# Fitting a nanobody to the tail of an Anabaena ATPase

A tyrosine on the last helix of the target chain lies at the heart of this site, with a tryptophan and a phenylalanine nearby and a short polar tail just beyond. The target is an ATPase from Anabaena sp. FACHB-1237, possibly a single domain of it, and the binder is a 114-residue nanobody.

Target sequence: MDNLLSQVKAESSAINSVNIGNISIFGGADKSYESDPLMDNLLSQVKGDIAKKEAEEELRKQAEIAREKQRQAEIKAQELVKLEKQAQEWLKKLDPLSTEGLWFEGFARNYPSKLAAAIDYLNDN

Starting nanobody: DVQLQESGGGLVQAGGSLRLSCAASGSLSDALKAGWWRQAPGKEREFVARILRGGGTRLADSVKGRFTISIDSAENTLALQMNRLKPEDTAVYYCFASYSGSYWGQGTQVTVSS

This is the structural model for those sequences.
């Protein structure tokens, strides 16, 4: 990757832009700057601008995901309310002595309520 | 266990009709429900239609008035009659049947050209 930004790797001096013309081996902190201070300020500003733009884009993406997630949850909630109403009406109209009614009585024994059984029976899957 | 096999898919012009069939190895009259879902390229699978054990039907709003679902008990087949087809109906169509668990077919391609 571009090692002009590798001043960050100065933490371990595994800098990919290593210049070995001026090395202090005796534990002295040789802080030879080979860069122009004005150029270093400019690069810092560009890095900051890029990081800011990337952070703003990420925030927009997360907001978009959150809005979509909420819209889908609202749609699902409305569909559940509709299905529950349909199940209640279906149960009112079900003839308990019809073929379906007699079968449903046995089917519903596996559920905590007839409404729960009707919801499971009437759904799309 | 239960095996489902779709047939009847193909290429049809917009405004045309197709009839899909689904042969089941288990009795469809013993199912809780049976129906059809579809998946267009790059989209989530979407509900098309289902028929309940008692004969009650539900169709997705996008196909109401154009599609009809039925079971032929004698042939043990599920059918989807598709009329006034639109390019938006282009998808792979899957039949399903629900017993104690759900079973799915392999799918049949329907392509509606404009």
């Amino acid at each position: 990757m571009d090692n002009l930004l590798s001043q960050v790797k100065a933490e371990s001096s595994a800098i990919n832009s290593v210049n070995i013309g001026n090395i202090s081996i005796f534990g002295g902190a040789d802080k030879s700057y080979e860069s122009d201070p004005l150029m270093d300020n400019l690069l810092s500003q560009v890095k900051g601008d890029i990081a800011k733009k990337e952070a703003e884009e990420e925030l927009r993406k997360q907001a978009e995901i959150a809005r979509e997630k909420q819209r889908q949850a609202e749609i699902k909630a409305q569909e559940l309310v509709k299905l529950e109403k349909q199940a209640q009406e279906w149960l009112k109209k079900l003839d308990p002595l019809s073929t379906e009614g007699l079968w449903f009585e046995g089917f519903a024994r596996n559920y905590p309520s007839k409404l729960a059984a009707a919801i499971d029976y009437l759904n799309d899957n | 266990d239960v095996q489902l096999q779709e047939s009847g898919g193909g290429l049809v012009q917009a405004g045309g009709s197709l009839r899909l069939s689904c042969a089941a190895s288990g009795s469809l009259s013993d199912a809780l429900k049976a129906g059809w879902w579809r998946q267009a390229p790059g989209k989530e699978r979407e509900f098309v239609a289902r028929i309940l054990r008692g004969g009650g039907t539900r169709l997705a709003d996008s196909v109401k008035g154009r599609f009809t679902i039925s079971i032929d008990s004698a042939e043990n087949t599920l059918a989807l009659q598709m009329n006034r087809l639109k390019p938006e109906d282009t998808a792979v169509y899957y039949c399903f049947a629900s017993y104690s668990g759900s079973y799915w077919g392999q799918g049949t391609q329907v392509t509606v050209s404009s």

All structures and effects here come from computation, and none has been confirmed by experiment. Numbering runs sequentially along each chain, not by an antibody scheme.

Initially, the nanobody's CDR1 and CDR2 loops meet the target's aromatic residues and the exposed backbone from D120 to N125. Binder framework residues W37 and F47 rest against target D124, which pairs with binder R58. Each variant makes one swap in the current lead, the best design so far, and is compared with it.

## 1. S98A

Binder S98, in CDR3, has no stable contact with the target. Alanine here is predicted to weaken binding greatly, and no reliable pose emerges. The contacts do not explain why losing a hydroxyl costs so much.

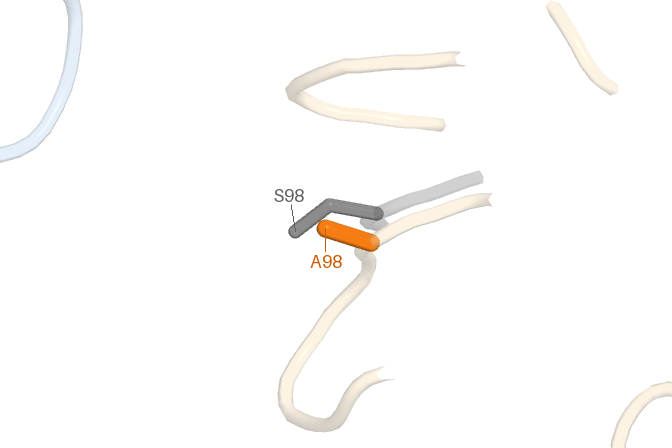
S98A has no target residue close enough to draw; in close-ups, the old side chain is gray, the new one orange and the target's residues blue. These views use one predicted model apiece and draw its polar contacts as dashes; the description keeps to bonds found in a majority of the models.

## 2. L52A

In CDR2, binder L52 rests against target Y121 and L122. The alanine variant is predicted to bind far more weakly and cannot be placed with confidence. A lone methyl group is probably too short to cover these two hydrophobic side chains.

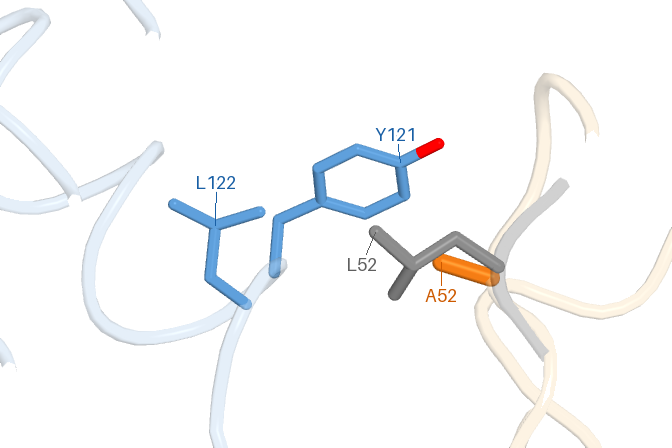
L52A, laid onto the earlier design's pose, with target Y121 and L122.

## 3. G54R

Binder G54, also in CDR2, hydrogen bonds to target Y121 through its backbone. Arginine is predicted to weaken binding sharply, leaving the pose uncertain. Glycine allows close approaches and unusual backbone angles, so a long side chain may crowd the target or distort the loop.

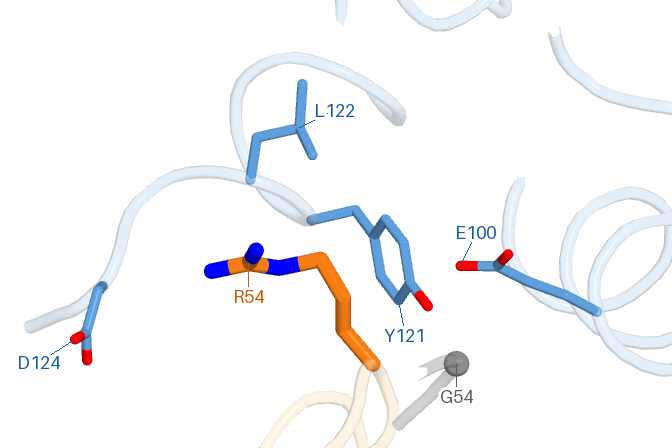
G54R with target E100, Y121, L122 and D124.

## 4. L32M

Binder L32, in CDR1, lies against target W103 and F107. With methionine, the nanobody is predicted to bind more tightly, and this variant becomes the current lead.

M32 keeps both partners and also reaches target Y121, while binder W37 gains a hydrogen bond to the backbone of target D124. A flexible, nonpolar chain plausibly fits well among the aromatic rings.

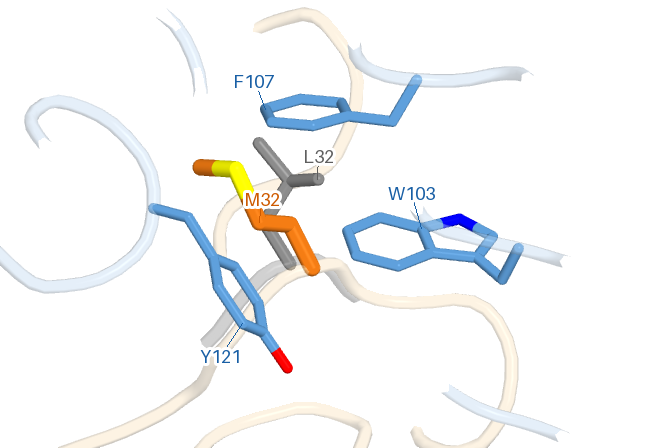
L32M with target W103, F107 and Y121.

## 5. K33L

Binder K33, in CDR1, hydrogen bonds to the backbone of target D120, Y121, N123 and N125. It also bonds to the N123 side chain and leans on N125. Leucine is predicted to weaken binding severely, and no dependable pose is found.

Backbone carbonyls left exposed at the end of a helix welcome a positively charged hydrogen bond donor. Lysine probably caps them in a way that a hydrocarbon cannot.

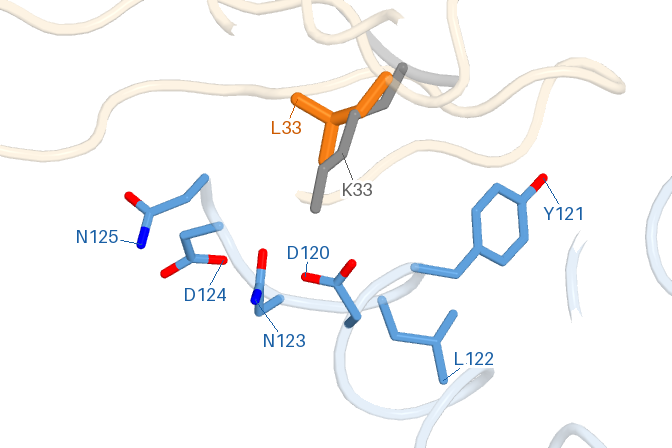
K33L, laid onto the earlier design's pose, with target D120 through N125.

## 6. F96W

At the base of CDR3, binder F96 touches N125, the target's terminal residue. The tryptophan variant is predicted to bind more weakly.

W96 finds no lasting partner. Binder K33 loses its side-chain bond to target N123 and its packing on N125, and binder W37 loses its bond to target D124. The larger ring may nudge the tail out of place.

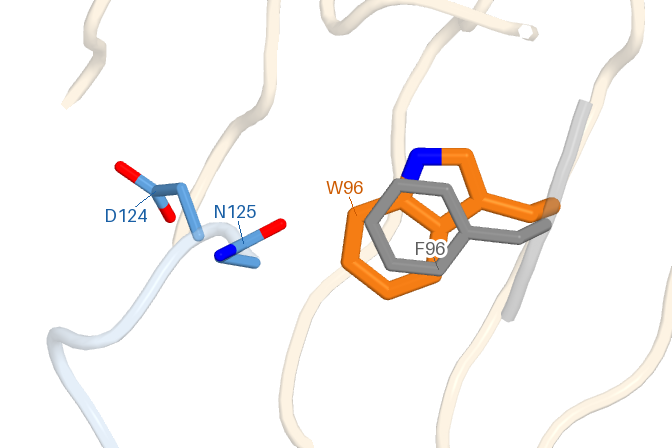
F96W with target D124 and N125.

## 7. F96T

Threonine puts a small, branched side chain where binder F96 meets target N125. Predicted binding is essentially unchanged, and the current lead keeps phenylalanine.

T96 makes no consistent contact, but binder W37 now lies against target N125, perhaps compensating. The bonds from binder K33 to the target N123 side chain and from binder W37 to target D124 vanish here too, so their loss alone is unlikely to explain the tryptophan result.

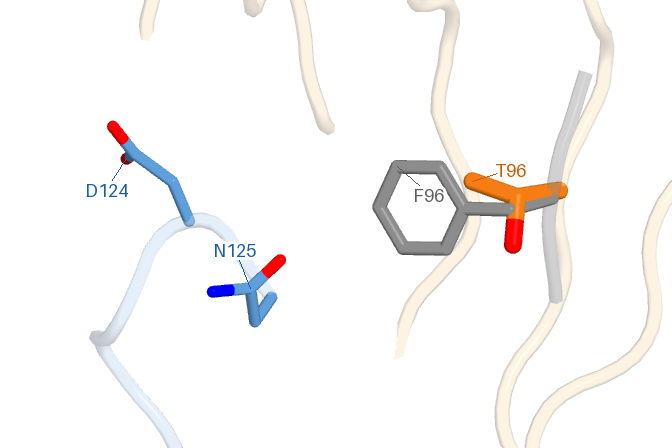
F96T with target D124 and N125.

## 8. R50K

Binder R50, in CDR2, hydrogen bonds to the backbone of target L122. Lysine preserves the charge, yet it is predicted to weaken binding greatly, with no trustworthy pose. Positive charge thus seems insufficient, and arginine's reach and flat, hydrogen-bonding tip probably matter.

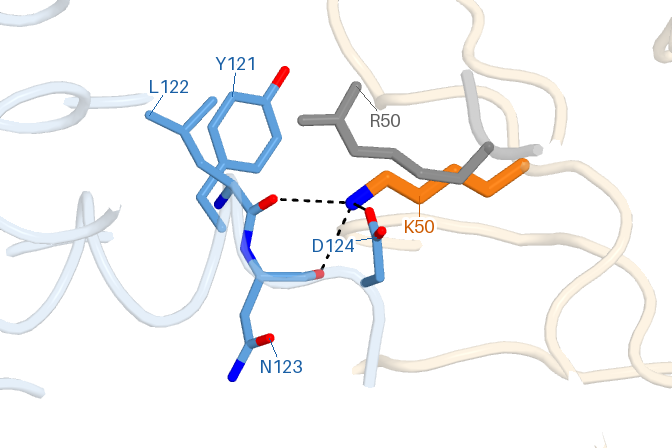
R50K with target Y121, L122, N123 and D124.

## 9. R50I

This swap replaces binder R50, the partner of the target L122 backbone, with isoleucine. The variant is predicted to bind much more weakly, and its placement is unresolved. A short, nonpolar side chain would leave that backbone without its donor.

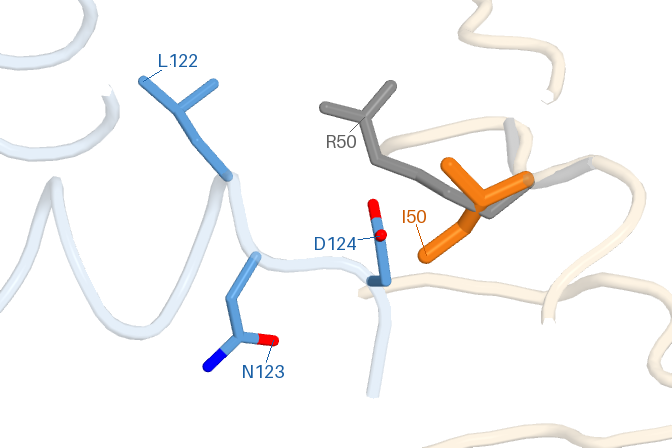
R50I, laid onto the earlier design's pose, with target L122, N123 and D124.

## 10. M32Y

Binder M32 sits among target W103, F107 and Y121. Tyrosine in its place is predicted to weaken binding.

Y32 touches the same residues, and binder K33 even gains packing on target Y121, so the contacts do not account for the decline. A rigid, polar-tipped ring may simply fit less comfortably than an aliphatic chain.

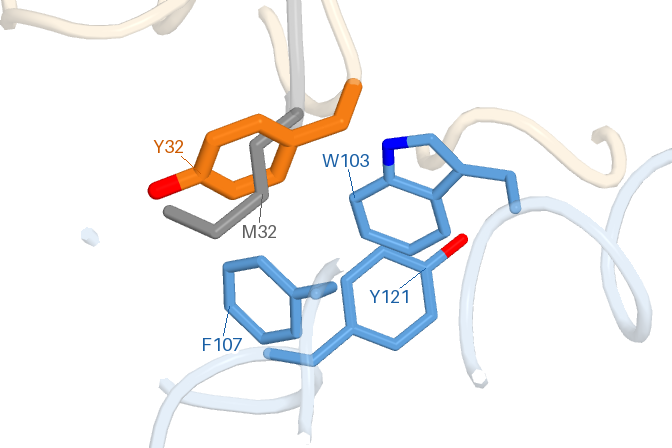
M32Y with target W103, F107 and Y121.

## 11. K33N

Asparagine offers a neutral amide where binder K33 bonds along the target's helix end and tail. The nanobody is predicted to bind far more weakly, without a convincing pose. Taken with the leucine result, this suggests that the position needs lysine's length, its charge or both.

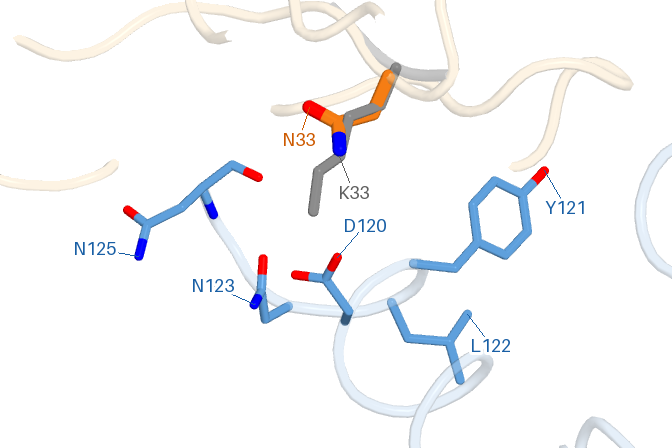
K33N, laid onto the earlier design's pose, with target D120, Y121, L122, N123 and N125.

## 12. F96G

Glycine removes the side chain with which binder F96 touches target N125. This swap is predicted to weaken binding by a wide margin.

G96 has no regular partner. Binder K33 and R50 form salt bridges with target D124, but K33 gives up its bonds to the N123 side chain and the D120 and N125 backbone. The new charge pairs apparently cannot replace that network. Since threonine is tolerated, position 96 may need a side chain mainly to support its surroundings.

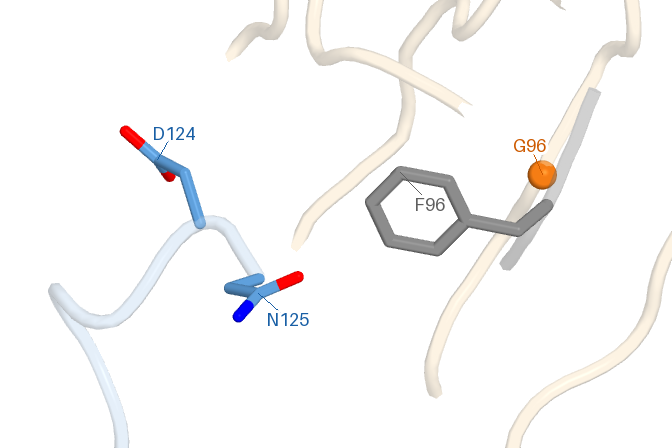
F96G with target D124 and N125.

## 13. R53V

Binder R53, in CDR2, lies against target W103 and Y121, and its backbone hydrogen bonds to Y121. The valine variant is predicted to bind more weakly.

V53 still touches both rings, but its backbone bond disappears, as does the bond from binder W37 to target D124. Valine branches close to the backbone, which may shift the loop, and it offers the rings less surface.

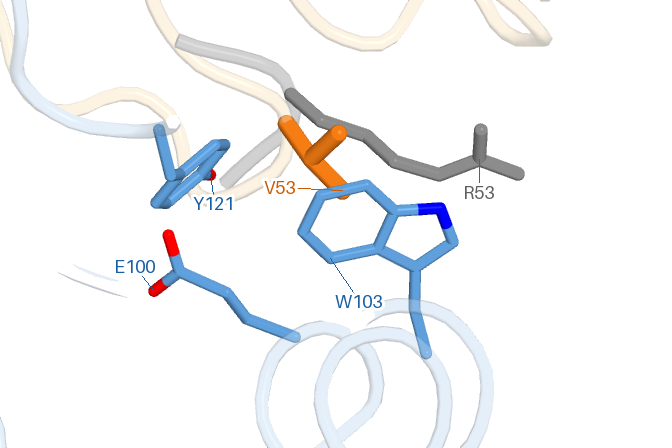
R53V with target E100, W103 and Y121.

## 14. S98R

In the current lead, binder S98 only grazes target N125. Arginine is predicted to strengthen binding, and this variant takes over as the current lead, carrying M32 with it.

R98 forms a salt bridge with target D120, a carboxylate that serine does not reach. This likely explains the gain, which comes despite the loss of the bond from binder W37 to target D124. A position sensitive to one swap can still benefit from another.

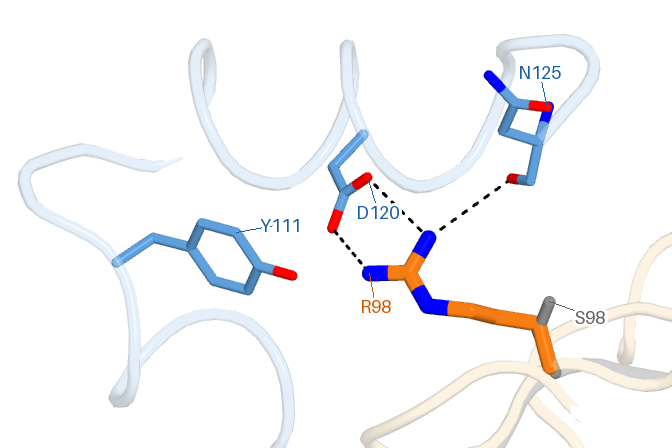
S98R with target Y111, D120 and N125.

## 15. L52S

Serine puts a small polar group where binder L52 covers target Y121 and L122. It is predicted to weaken binding substantially.

S52 touches target Y121 and hydrogen bonds to it, but no longer reaches L122. Binder G54 also loses the backbone bonds it makes to target E100 and Y121 in the current lead. As with alanine, the likely problem is too little hydrophobic bulk to seat CDR2.

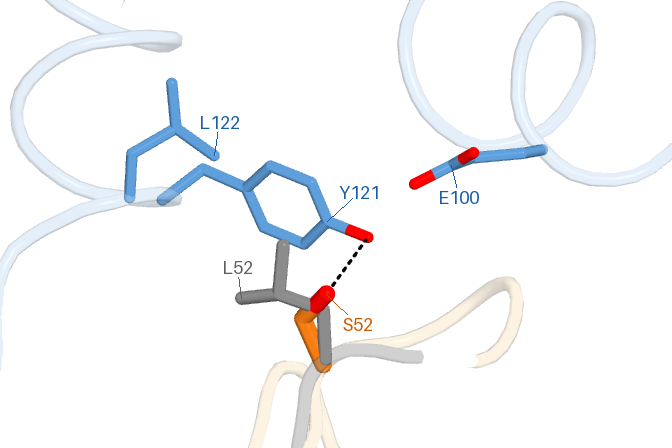
L52S with target E100, Y121 and L122.

## 16. R50Y

Binder R50, which now bonds to the backbone of both target L122 and N123, is exchanged for tyrosine. The variant is predicted to bind much more weakly and yields no credible pose. Like lysine and isoleucine, tyrosine probably cannot reproduce the way arginine presents its donors to this backbone.

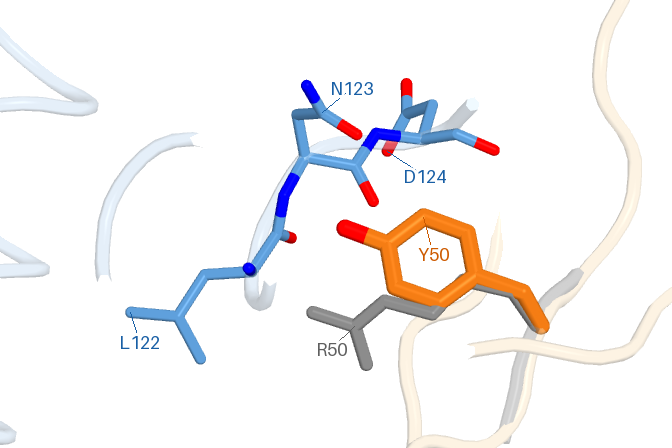
R50Y, laid onto the earlier design's pose, with target L122, N123 and D124.

## 17. R53Y

Here tyrosine replaces binder R53, which rests on target W103 and Y121 and bonds to Y121 through its backbone. Predicted binding stays about level, so the current lead retains arginine.

Y53 preserves those contacts and adds target E100. Binder M32 and K33 gain packing on target D120 and Y121, respectively, while binder G54 loses its bond to target E100 and binder F96 leaves target N125. Alongside valine, this suggests that a large side chain and an intact backbone bond matter more than charge.

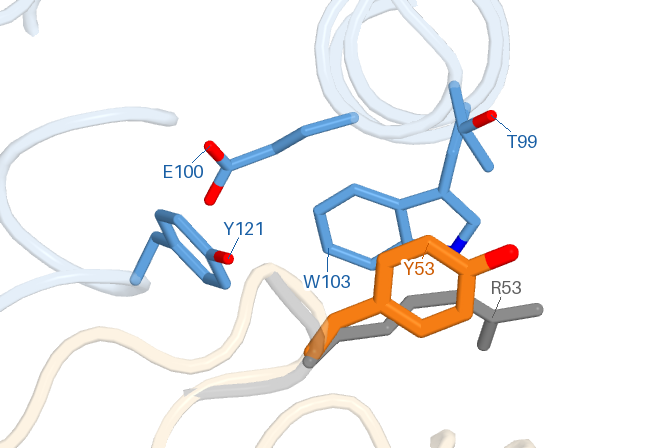
R53Y with target T99, E100, W103 and Y121.

## 18. M32I

Isoleucine brings a branched chain to binder M32's place among target W103, F107 and Y121. The variant is predicted to bind about as tightly, and methionine stays.

I32 touches the same rings, although binder R53 no longer packs against target Y121. Either aliphatic side chain seems able to span this patch.

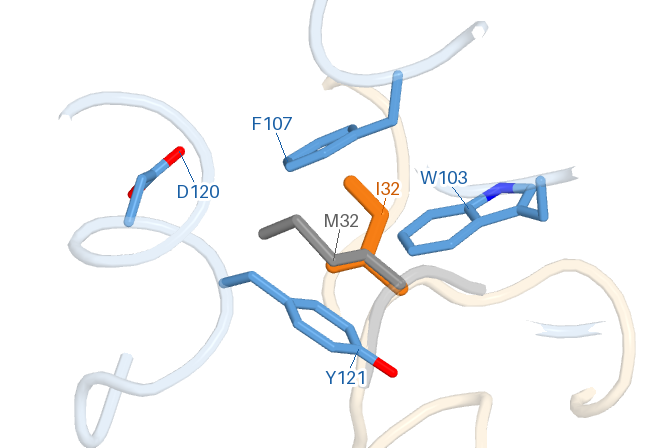
M32I with target W103, F107, D120 and Y121.

## What this target wants from a binder

The best design combines L32M and S98R. It is predicted to bind much more tightly than the starting nanobody, with moderate confidence in the modelled interface.

Final nanobody: DVQLQESGGGLVQAGGSLRLSCAASGSLSDAMKAGWWRQAPGKEREFVARILRGGGTRLADSVKGRFTISIDSAENTLALQMNRLKPEDTAVYYCFARYSGSYWGQGTQVTVSS

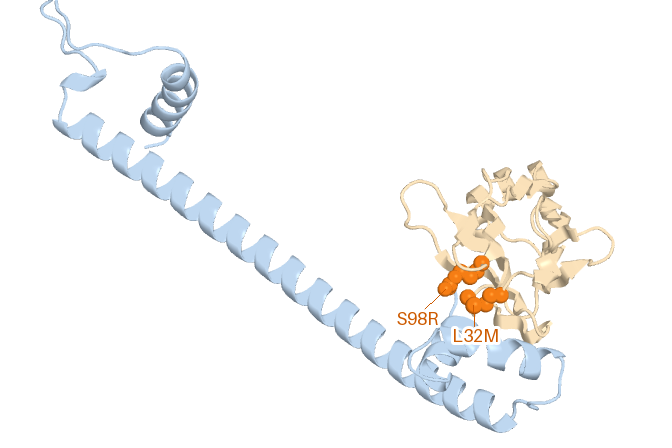
The whole final complex, with the target in pale blue, the binder in pale orange and the side chains that differ from the start as orange spheres.

The predictions favor a binder that grips the backbone at the target's helix end and tail, using lysine at binder position 33 and arginine at 50. Arginine at binder 98 adds a salt bridge to target D120. Binder W37, F47 and R58 flank target D124, though their importance is untested.

For the target's hydrophobic surface, the predictions favor methionine or isoleucine at binder 32 against W103, F107 and Y121, and leucine at 52 over Y121 and L122. Binder 53 does best with a large side chain such as arginine or tyrosine, 54 with glycine, and 96 with phenylalanine or threonine.

The swaps to avoid, by these predictions, are those that disturb K33 or R50, shrink L52 or add bulk at G54. Tyrosine at 32, valine at 53, tryptophan or glycine at 96 and alanine at 98 are also disfavored. New contacts at the edge of the site are expected to help only while the backbone grip and hydrophobic packing hold.